Designing a minibinder against a cupin family protein

An extended stretch of polypeptide offers a binder backbone hydrogen bonds, but these look much alike from one residue to the next, so recognition must also draw on side chains. The site considered here, on a quercetin dioxygenase-like cupin family protein from Betaproteobacteria, combined a highly charged C-terminal strand with loops bearing proline, histidine and aromatic residues. Every structure and binding outcome below was computed, and none was measured.

Target sequence: MQSKFVVRPSDVPSYSPANHEGTKNYRLVAPGVNGAQFMEIIYGDIERHAGAVAHAHPGMEQAAYVIEGEATAEIDGVRHHISTGDLMFFPAGVFHDIQVISERIRLLVIYSPPYGEAPEKVIRRESEAQS

Starting binder sequence: SPNSRIAEVELEELGVRIELEVVRGETAKKEVQVDDNTRVMVVARIDRRDRIQVGVAILKDGEMYNLNFVLDPPQ

The two are predicted to dock like this:
Amino acid sequence: MQSKFVVRPSDVPSYSPANHEGTKNYRLVAPGVNGAQFMEIIYGDIERHAGAVAHAHPGMEQAAYVIEGEATAEIDGVRHHISTGDLMFFPAGVFHDIQVISERIRLLVIYSPPYGEAPEKVIRRESEAQS
Amino acid sequence: SPNSRIAEVELEELGVRIELEVVRGETAKKEVQVDDNTRVMVVARIDRRDRIQVGVAILKDGEMYNLNFVLDPPQ
């Protein structure tokens, strides 16, 4: 029987986020995994050239610890070099964009509160600027 | 070229339309109280590839839901 207190990687199925070929994620801590209420923890394994997309999470904080690998991270418009053993902190609403330099990067990603994807249909477009 | 661009986001199920002026080098933010139990927060920024990246959080009935996407180009 799987313990909610000890999460073993061999017992966790992987998934690839949509439009992120070359990314393999393992959801280790989450409400639907082990009843966590306030945090979500994901192990991510990302190849260089995987479709990295800049994003920001209003209303939540995110951190990413580099287990192994090397990348360039643009955080709040400032460029940083990150590598094995570094931790990145993304305050709520702060954009980050990570470009993997090594063959791959392995990250432990923490969200608080847990990340919930909305099933909301969204019309999204850029209008012409009026100047 | 202009330093600002207009992002349009429509959340169909909530009936909410949000416009943000996105200035290069800055993060645009907008918060809308939809009703007593629903609040929407939107951030947007022009990325290094000159695309507008958008993050949306919907706080509804004490639950947080998230969306992230790149805006479609104008048609």

The 75-residue binder paired its first strand with the target's C-terminal strand and laid its fourth, fifth and sixth strands against the loops. Each variant carried substitutions in the binder and was compared with the reference, the best design up to that point.

1. Arg17His/Leu67Val/Asn68Arg/Asp72Tyr altered four binder residues. Arg17 had no stable contact, Leu67 rested on target Ala118, Asn68 hydrogen-bonded to target His57 and the Ala56 backbone, and Asp72 paired through its backbone with target Glu126. The combination was predicted to be unfavorable for binding. Arg68 lay against target His55 and His57 without those hydrogen bonds, while Val67 and Tyr72 only grazed the target. The lost bonds may explain the decline, although no substitution was isolated.

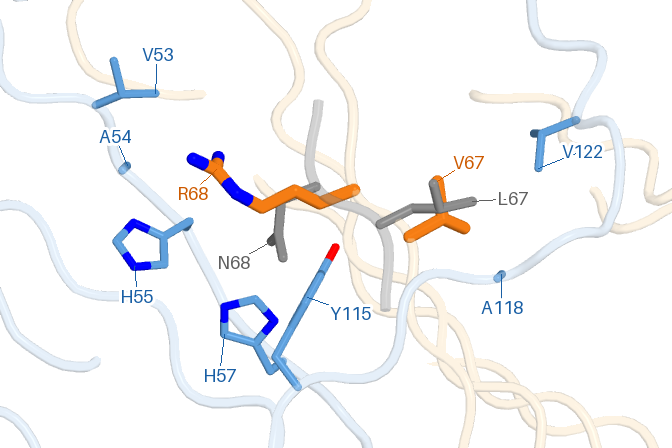
Asn68Arg and Leu67Val near target His55, His57 and Ala118, with old side chains gray, new ones orange and target residues blue. Each close-up shows one of several predicted models, with close polar atoms joined by dashes; the text counts only contacts that most of the models share.

2. In Glu12Met/Val56Gln/Tyr65Lys/Pro74Val, the original Glu12 made backbone hydrogen bonds to target Glu120 and Lys121. Val56 brushed target Pro58, Tyr65 lay on target Ala118, and Pro74 met target Glu126. Predicted binding dropped sharply. No reliable docked arrangement emerged, so the loss could not be traced to any particular contact.

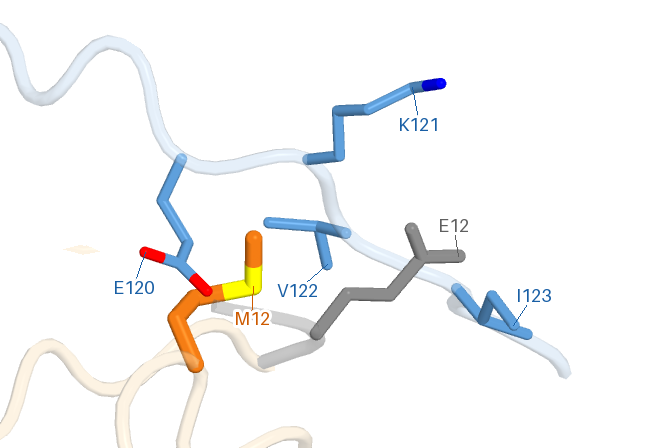
Glu12Met, laid onto the reference pose, beside target Glu120 through Ile123.

3. Val9Ile enlarged a first-strand residue at the fringe of target Val122 and Ile123. It left the modelled hold on the target about as it was. Isoleucine remained just as peripheral, suggesting that the added carbon found little to pack against.

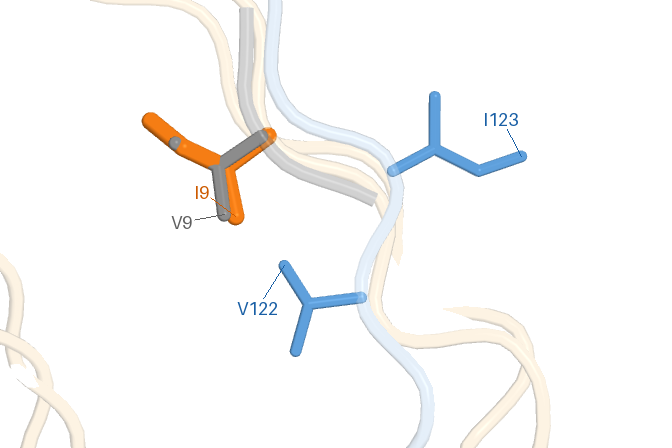
Val9Ile beside target Val122 and Ile123.

4. Glu12Pro/Met41Val/Val43Phe/Leu67Ala replaced the binder's backbone link to target Glu120 and Lys121, both fourth-strand residues covering target Pro58, and the leucine on target Ala118. Afterward, the predicted affinity was much lower. The complex could not be modelled with confidence. Proline lacks an amide hydrogen and phenylalanine might have crowded the target loop, but neither explanation was tested separately.

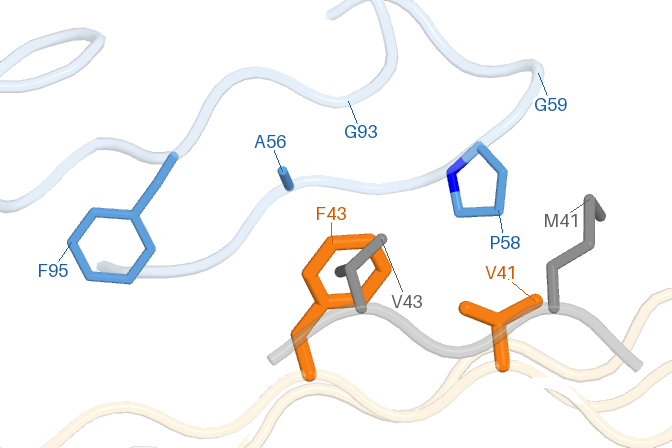
Val43Phe and Met41Val near target Pro58, Gly59 and Phe95.

5. Glu10Asp/Arg48Tyr/Gln53His/Leu71Ser touched several parts of the interface. Glu10 paired with the backbone of target Ile123, Arg48 formed a salt bridge with target Asp97, Gln53 lay on target Ala54 and Phe95, and Leu71 spanned target Arg124 through Glu126. The set was computed to be unfavorable for binding. His53 kept its neighbors, but Tyr48 lost contact, Ser71 retained little, and backbone bonds disappeared at binder positions 10, 12 and 13. Frayed pairing and the missing salt bridge were both plausible causes.

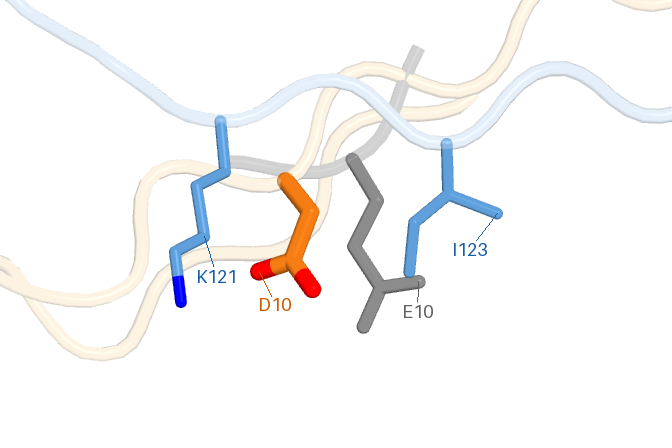
Glu10Asp beside target Lys121 and Ile123.

6. Tyr65Phe removed the hydroxyl from a sixth-strand ring resting on target Ala118. Predicted binding stayed roughly level. Phenylalanine made the same contact, so the hydroxyl appeared dispensable.

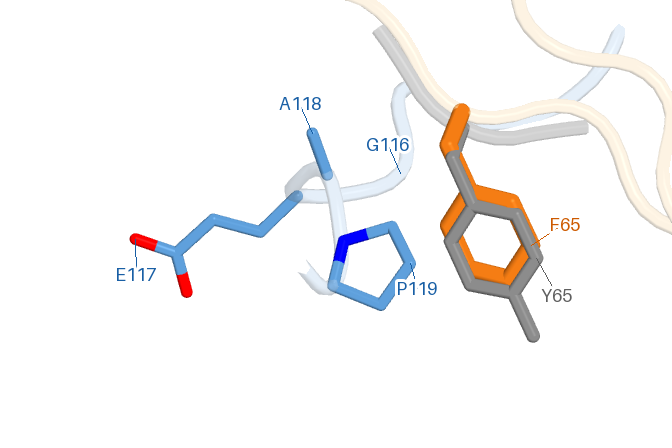
Tyr65Phe beside target Gly116 through Pro119.

7. Glu21Arg reversed a charge on the second strand, at a position with no lasting target contact. The expected grip on the target remained much as before. Arginine also stayed clear of the interface, and the loss of contacts elsewhere, at binder Leu11 and Asp72, carried no evident cost.

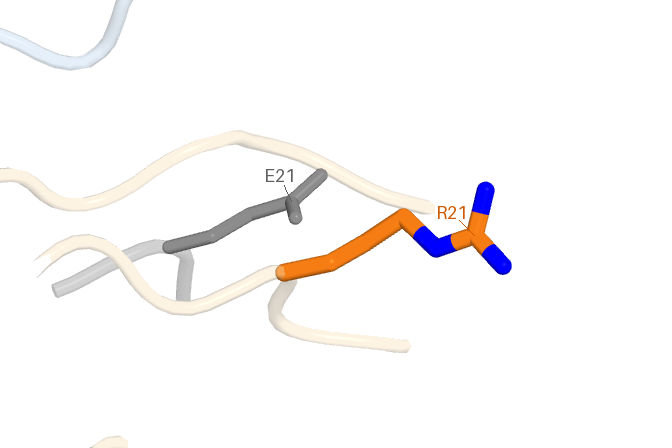
Glu21Arg, with no target residue close enough to be drawn.

8. Val43Ala shortened a fourth-strand side chain that touched target Pro58 and Phe95. The predicted affinity was lower. Alanine still reached Phe95, but both it and binder Met41 lost Pro58, and the backbone bond at binder Asp72 also disappeared. Valine's branched methyl groups probably helped to fill the nonpolar space between the two target rings.

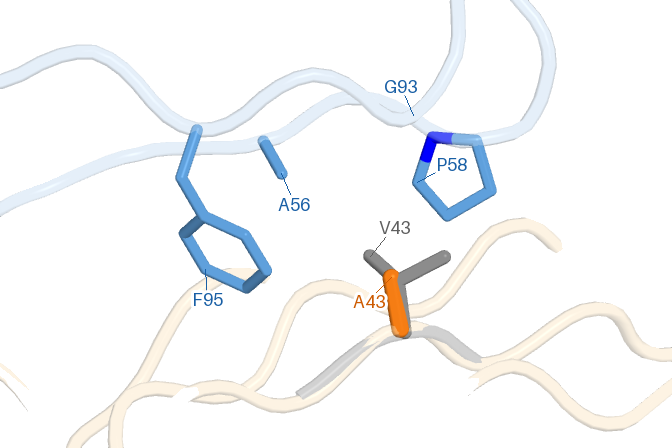
Val43Ala between target Pro58 and Phe95.

9. Phe69His put a more polar ring in place of a sixth-strand phenylalanine lying on target Val122 and Arg124. The substitution was predicted to be about neutral for binding. Histidine kept only Arg124, and some contacts along and just beyond the binder's first strand lapsed. A strongly hydrophobic ring seemed unnecessary here.

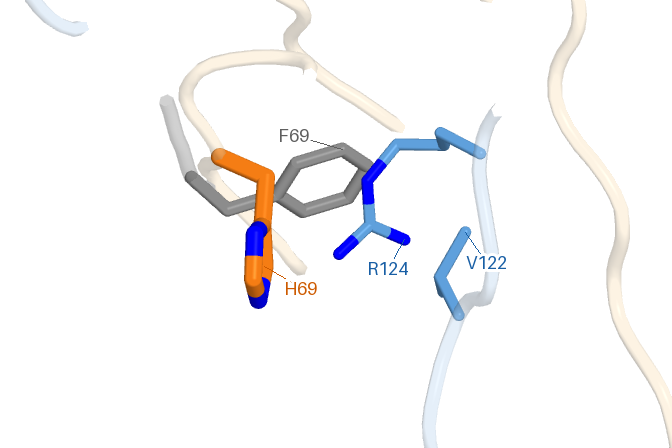
Phe69His beside target Val122 and Arg124.

10. Ala44Leu added bulk to a fourth-strand residue that only skimmed target Phe95. Computed binding held approximately steady. Leucine came into no fuller contact, probably because adjacent side chains point to opposite faces of a strand, and binder positions 43 and 45 already faced Phe95.

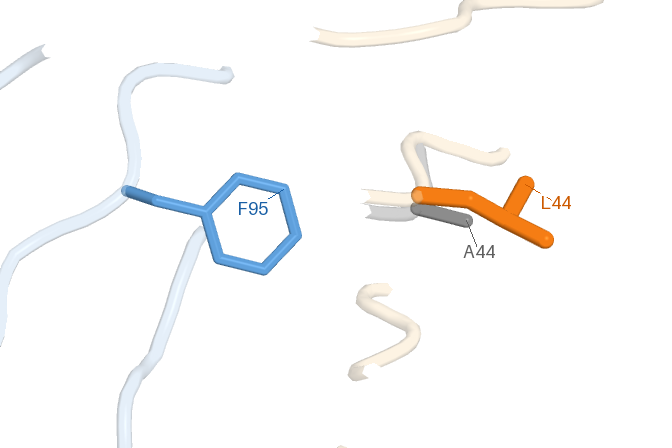
Ala44Leu near target Phe95.

11. In Val9Ile/Leu11Phe/Lys29Glu/Asp72Glu, the original Val9 grazed target Val122 and Ile123, Leu11 lay on target Glu120 and Val122, Lys29 had no stable partner, and Asp72 paired with target Glu126. The modelled hold became tighter, and this variant became the reference. Ile9 and Phe11 both settled against target Ile123, while Glu72 gave up the backbone bond. Binder Arg5 moved its salt bridge from target Glu126 to Glu128, and binder Ile6 moved its pairing from target Ser127 to Ala129.

The strand register had evidently slipped by two residues, a shift that keeps side chains on the same face and may have allowed better nonpolar packing. Val9Ile alone had been predicted neutral, and credit could not be assigned to any one substitution.

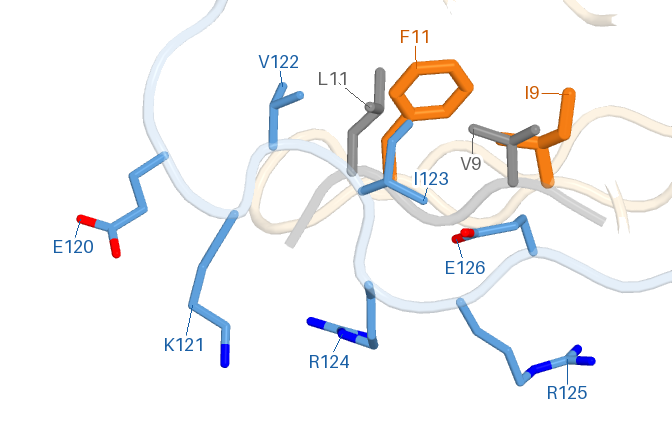
Leu11Phe and Val9Ile along target Glu120 through Glu126.

12. Gly55Ala added a methyl group on the fifth strand, where glycine lay just within reach of target Ala56, Pro58 and Phe95. The predicted affinity was essentially the same. Alanine packed against these residues, but binder Phe69 lost target Ile123, which may have offset any gain.

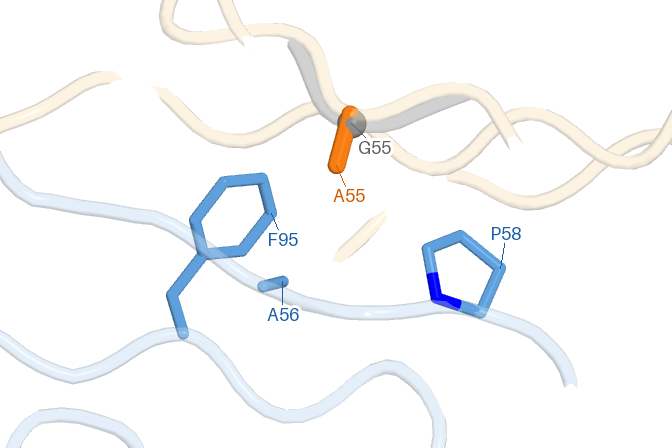
Gly55Ala near target Ala56, Pro58 and Phe95.

13. Leu71Ile moved the branch point of a loop side chain that now rested on target Glu126. It was computed to be roughly neutral for binding. Isoleucine also reached target Ser127 and Glu128, but such polar neighbors presumably offered little reward to a hydrocarbon side chain.

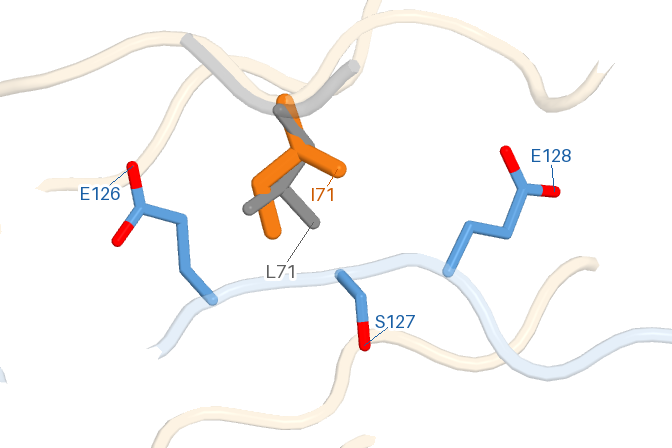
Leu71Ile beside target Glu126, Ser127 and Glu128.

14. Ala57Gly removed a fifth-strand methyl group that pressed on target Pro58. Predicted binding rose, and the substitution was carried forward. Glycine scarcely met the proline, but the neighboring sixth strand gained contacts: binder Met64 paired with the backbone of target Gly116, binder Tyr65 packed against that glycine, and binder Asn66 hydrogen-bonded to target His57. Removing the methyl may have let the sheet settle closer to the loops.

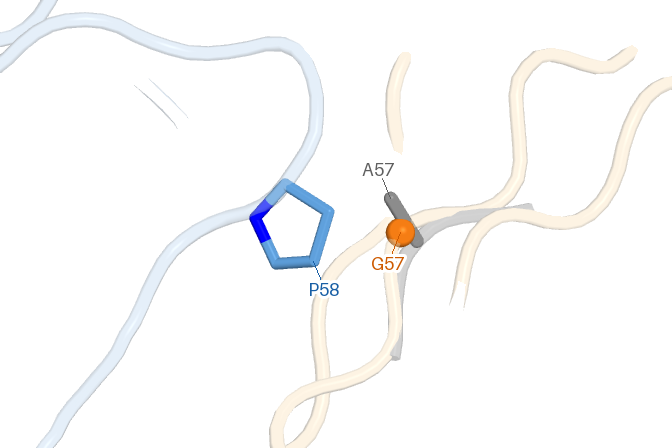
Ala57Gly beside target Pro58.

15. Gly55Ala was tried again, now with Gly57 present, at the position bordering target Ala56, Pro58 and Phe95. It left the predicted hold about unchanged. The methyl again packed against these residues, this time with no loss elsewhere, so the earlier offset was an incomplete explanation. The space apparently tolerated alanine without rewarding it.

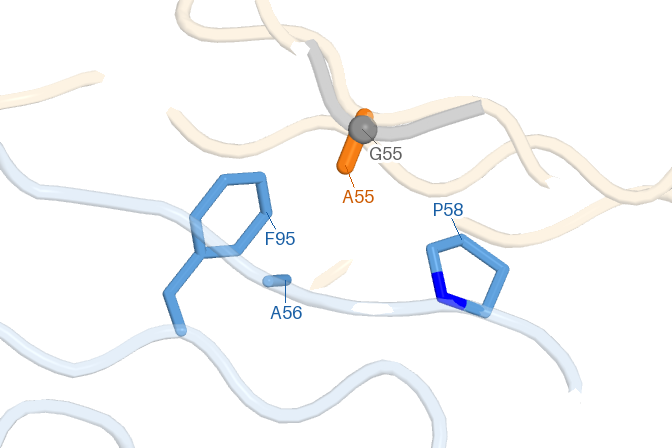
Gly55Ala in the Gly57 background, near target Ala56, Pro58 and Phe95.

16. Gln53Ala trimmed a polar fifth-strand side chain lying on target Ala54 and Phe95. The computed affinity was higher, and the variant became the reference. Alanine kept Phe95 but released Ala54, and binder Leu71 and Pro74 each shed a contact. These changes did not explain the gain, although a methyl group may suit a nonpolar surface better than an amide that must give up water.

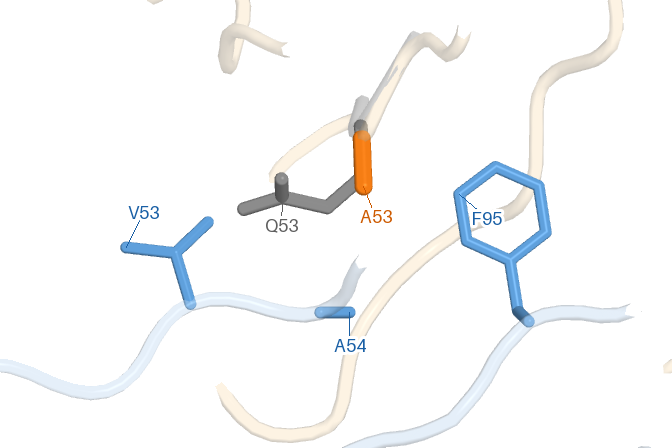
Gln53Ala near target Val53, Ala54 and Phe95.

17. Phe69Asp placed a carboxylate where the ring now lay against target Ile123 and Glu126. It was predicted to be close to neutral for binding. Aspartate formed a salt bridge with target Arg124, and binder Glu8 gained one with target Arg125. Ion pairing may have compensated for the lost packing, although histidine's earlier result also suggested a permissive position.

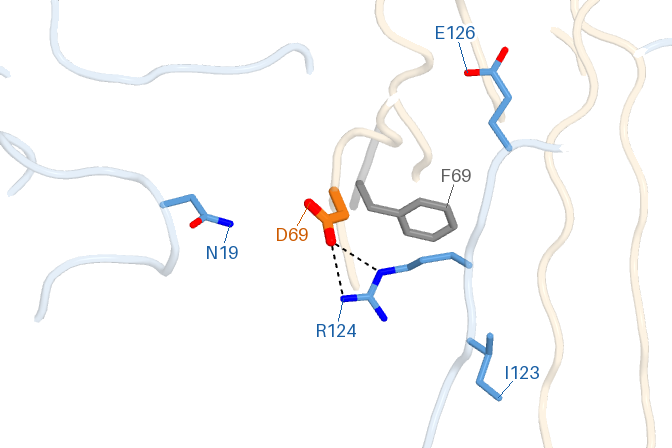
Phe69Asp near target Ile123, Arg124 and Glu126.

The best design overall was variant 16, carrying Val9Ile/Leu11Phe/Lys29Glu/Gln53Ala/Ala57Gly/Asp72Glu. It was predicted to bind far better than the starting design, with a confidently modelled interface.

Final binder sequence: SPNSRIAEIEFEELGVRIELEVVRGETAEKEVQVDDNTRVMVVARIDRRDRIAVGVGILKDGEMYNLNFVLEPPQ

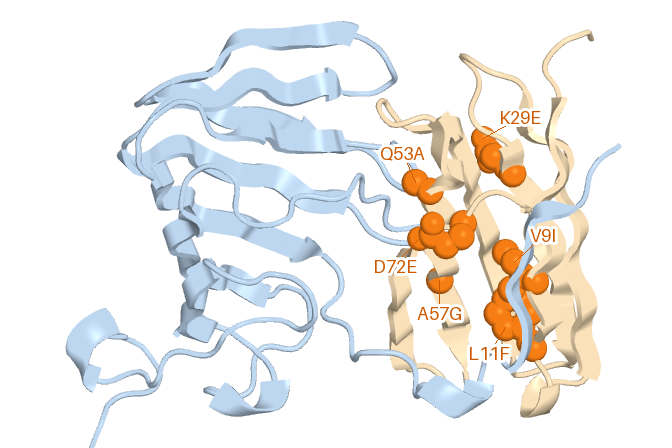
The final complex, with the target pale blue, the binder pale orange and side chains that differ from the start shown as orange spheres.

The predictions favored a binder that paired along the target's C-terminal strand through the backbones of Ile6, Glu8 and Glu10. In the preferred register, charges were complementary, with binder Arg5 at target Glu128 and binder Glu10 at target Arg125, while binder Phe11 and Leu67 covered target Ile123.

Against target Pro58 and Phe95, the models favored nonpolar side chains of graded size: methionine at binder position 41, valine at 43, alanine at 53 and glycine at 57. Nearby, binder Arg48 supplied a positive charge for target Asp97. On the sixth strand, binder Met64 and Asn66 paired with the target backbone around Gly116, and the small amides of Asn66 and Asn68 hydrogen-bonded to target His57 and Ala56.

The clearest change to avoid was shrinking binder Val43. Replacing binder Glu12, Arg48 or Asn68 also warranted caution, though each was changed only alongside others. Binder positions 21, 44, 55 and 69 accepted the alternatives tried, and added contact alone often brought no predicted benefit.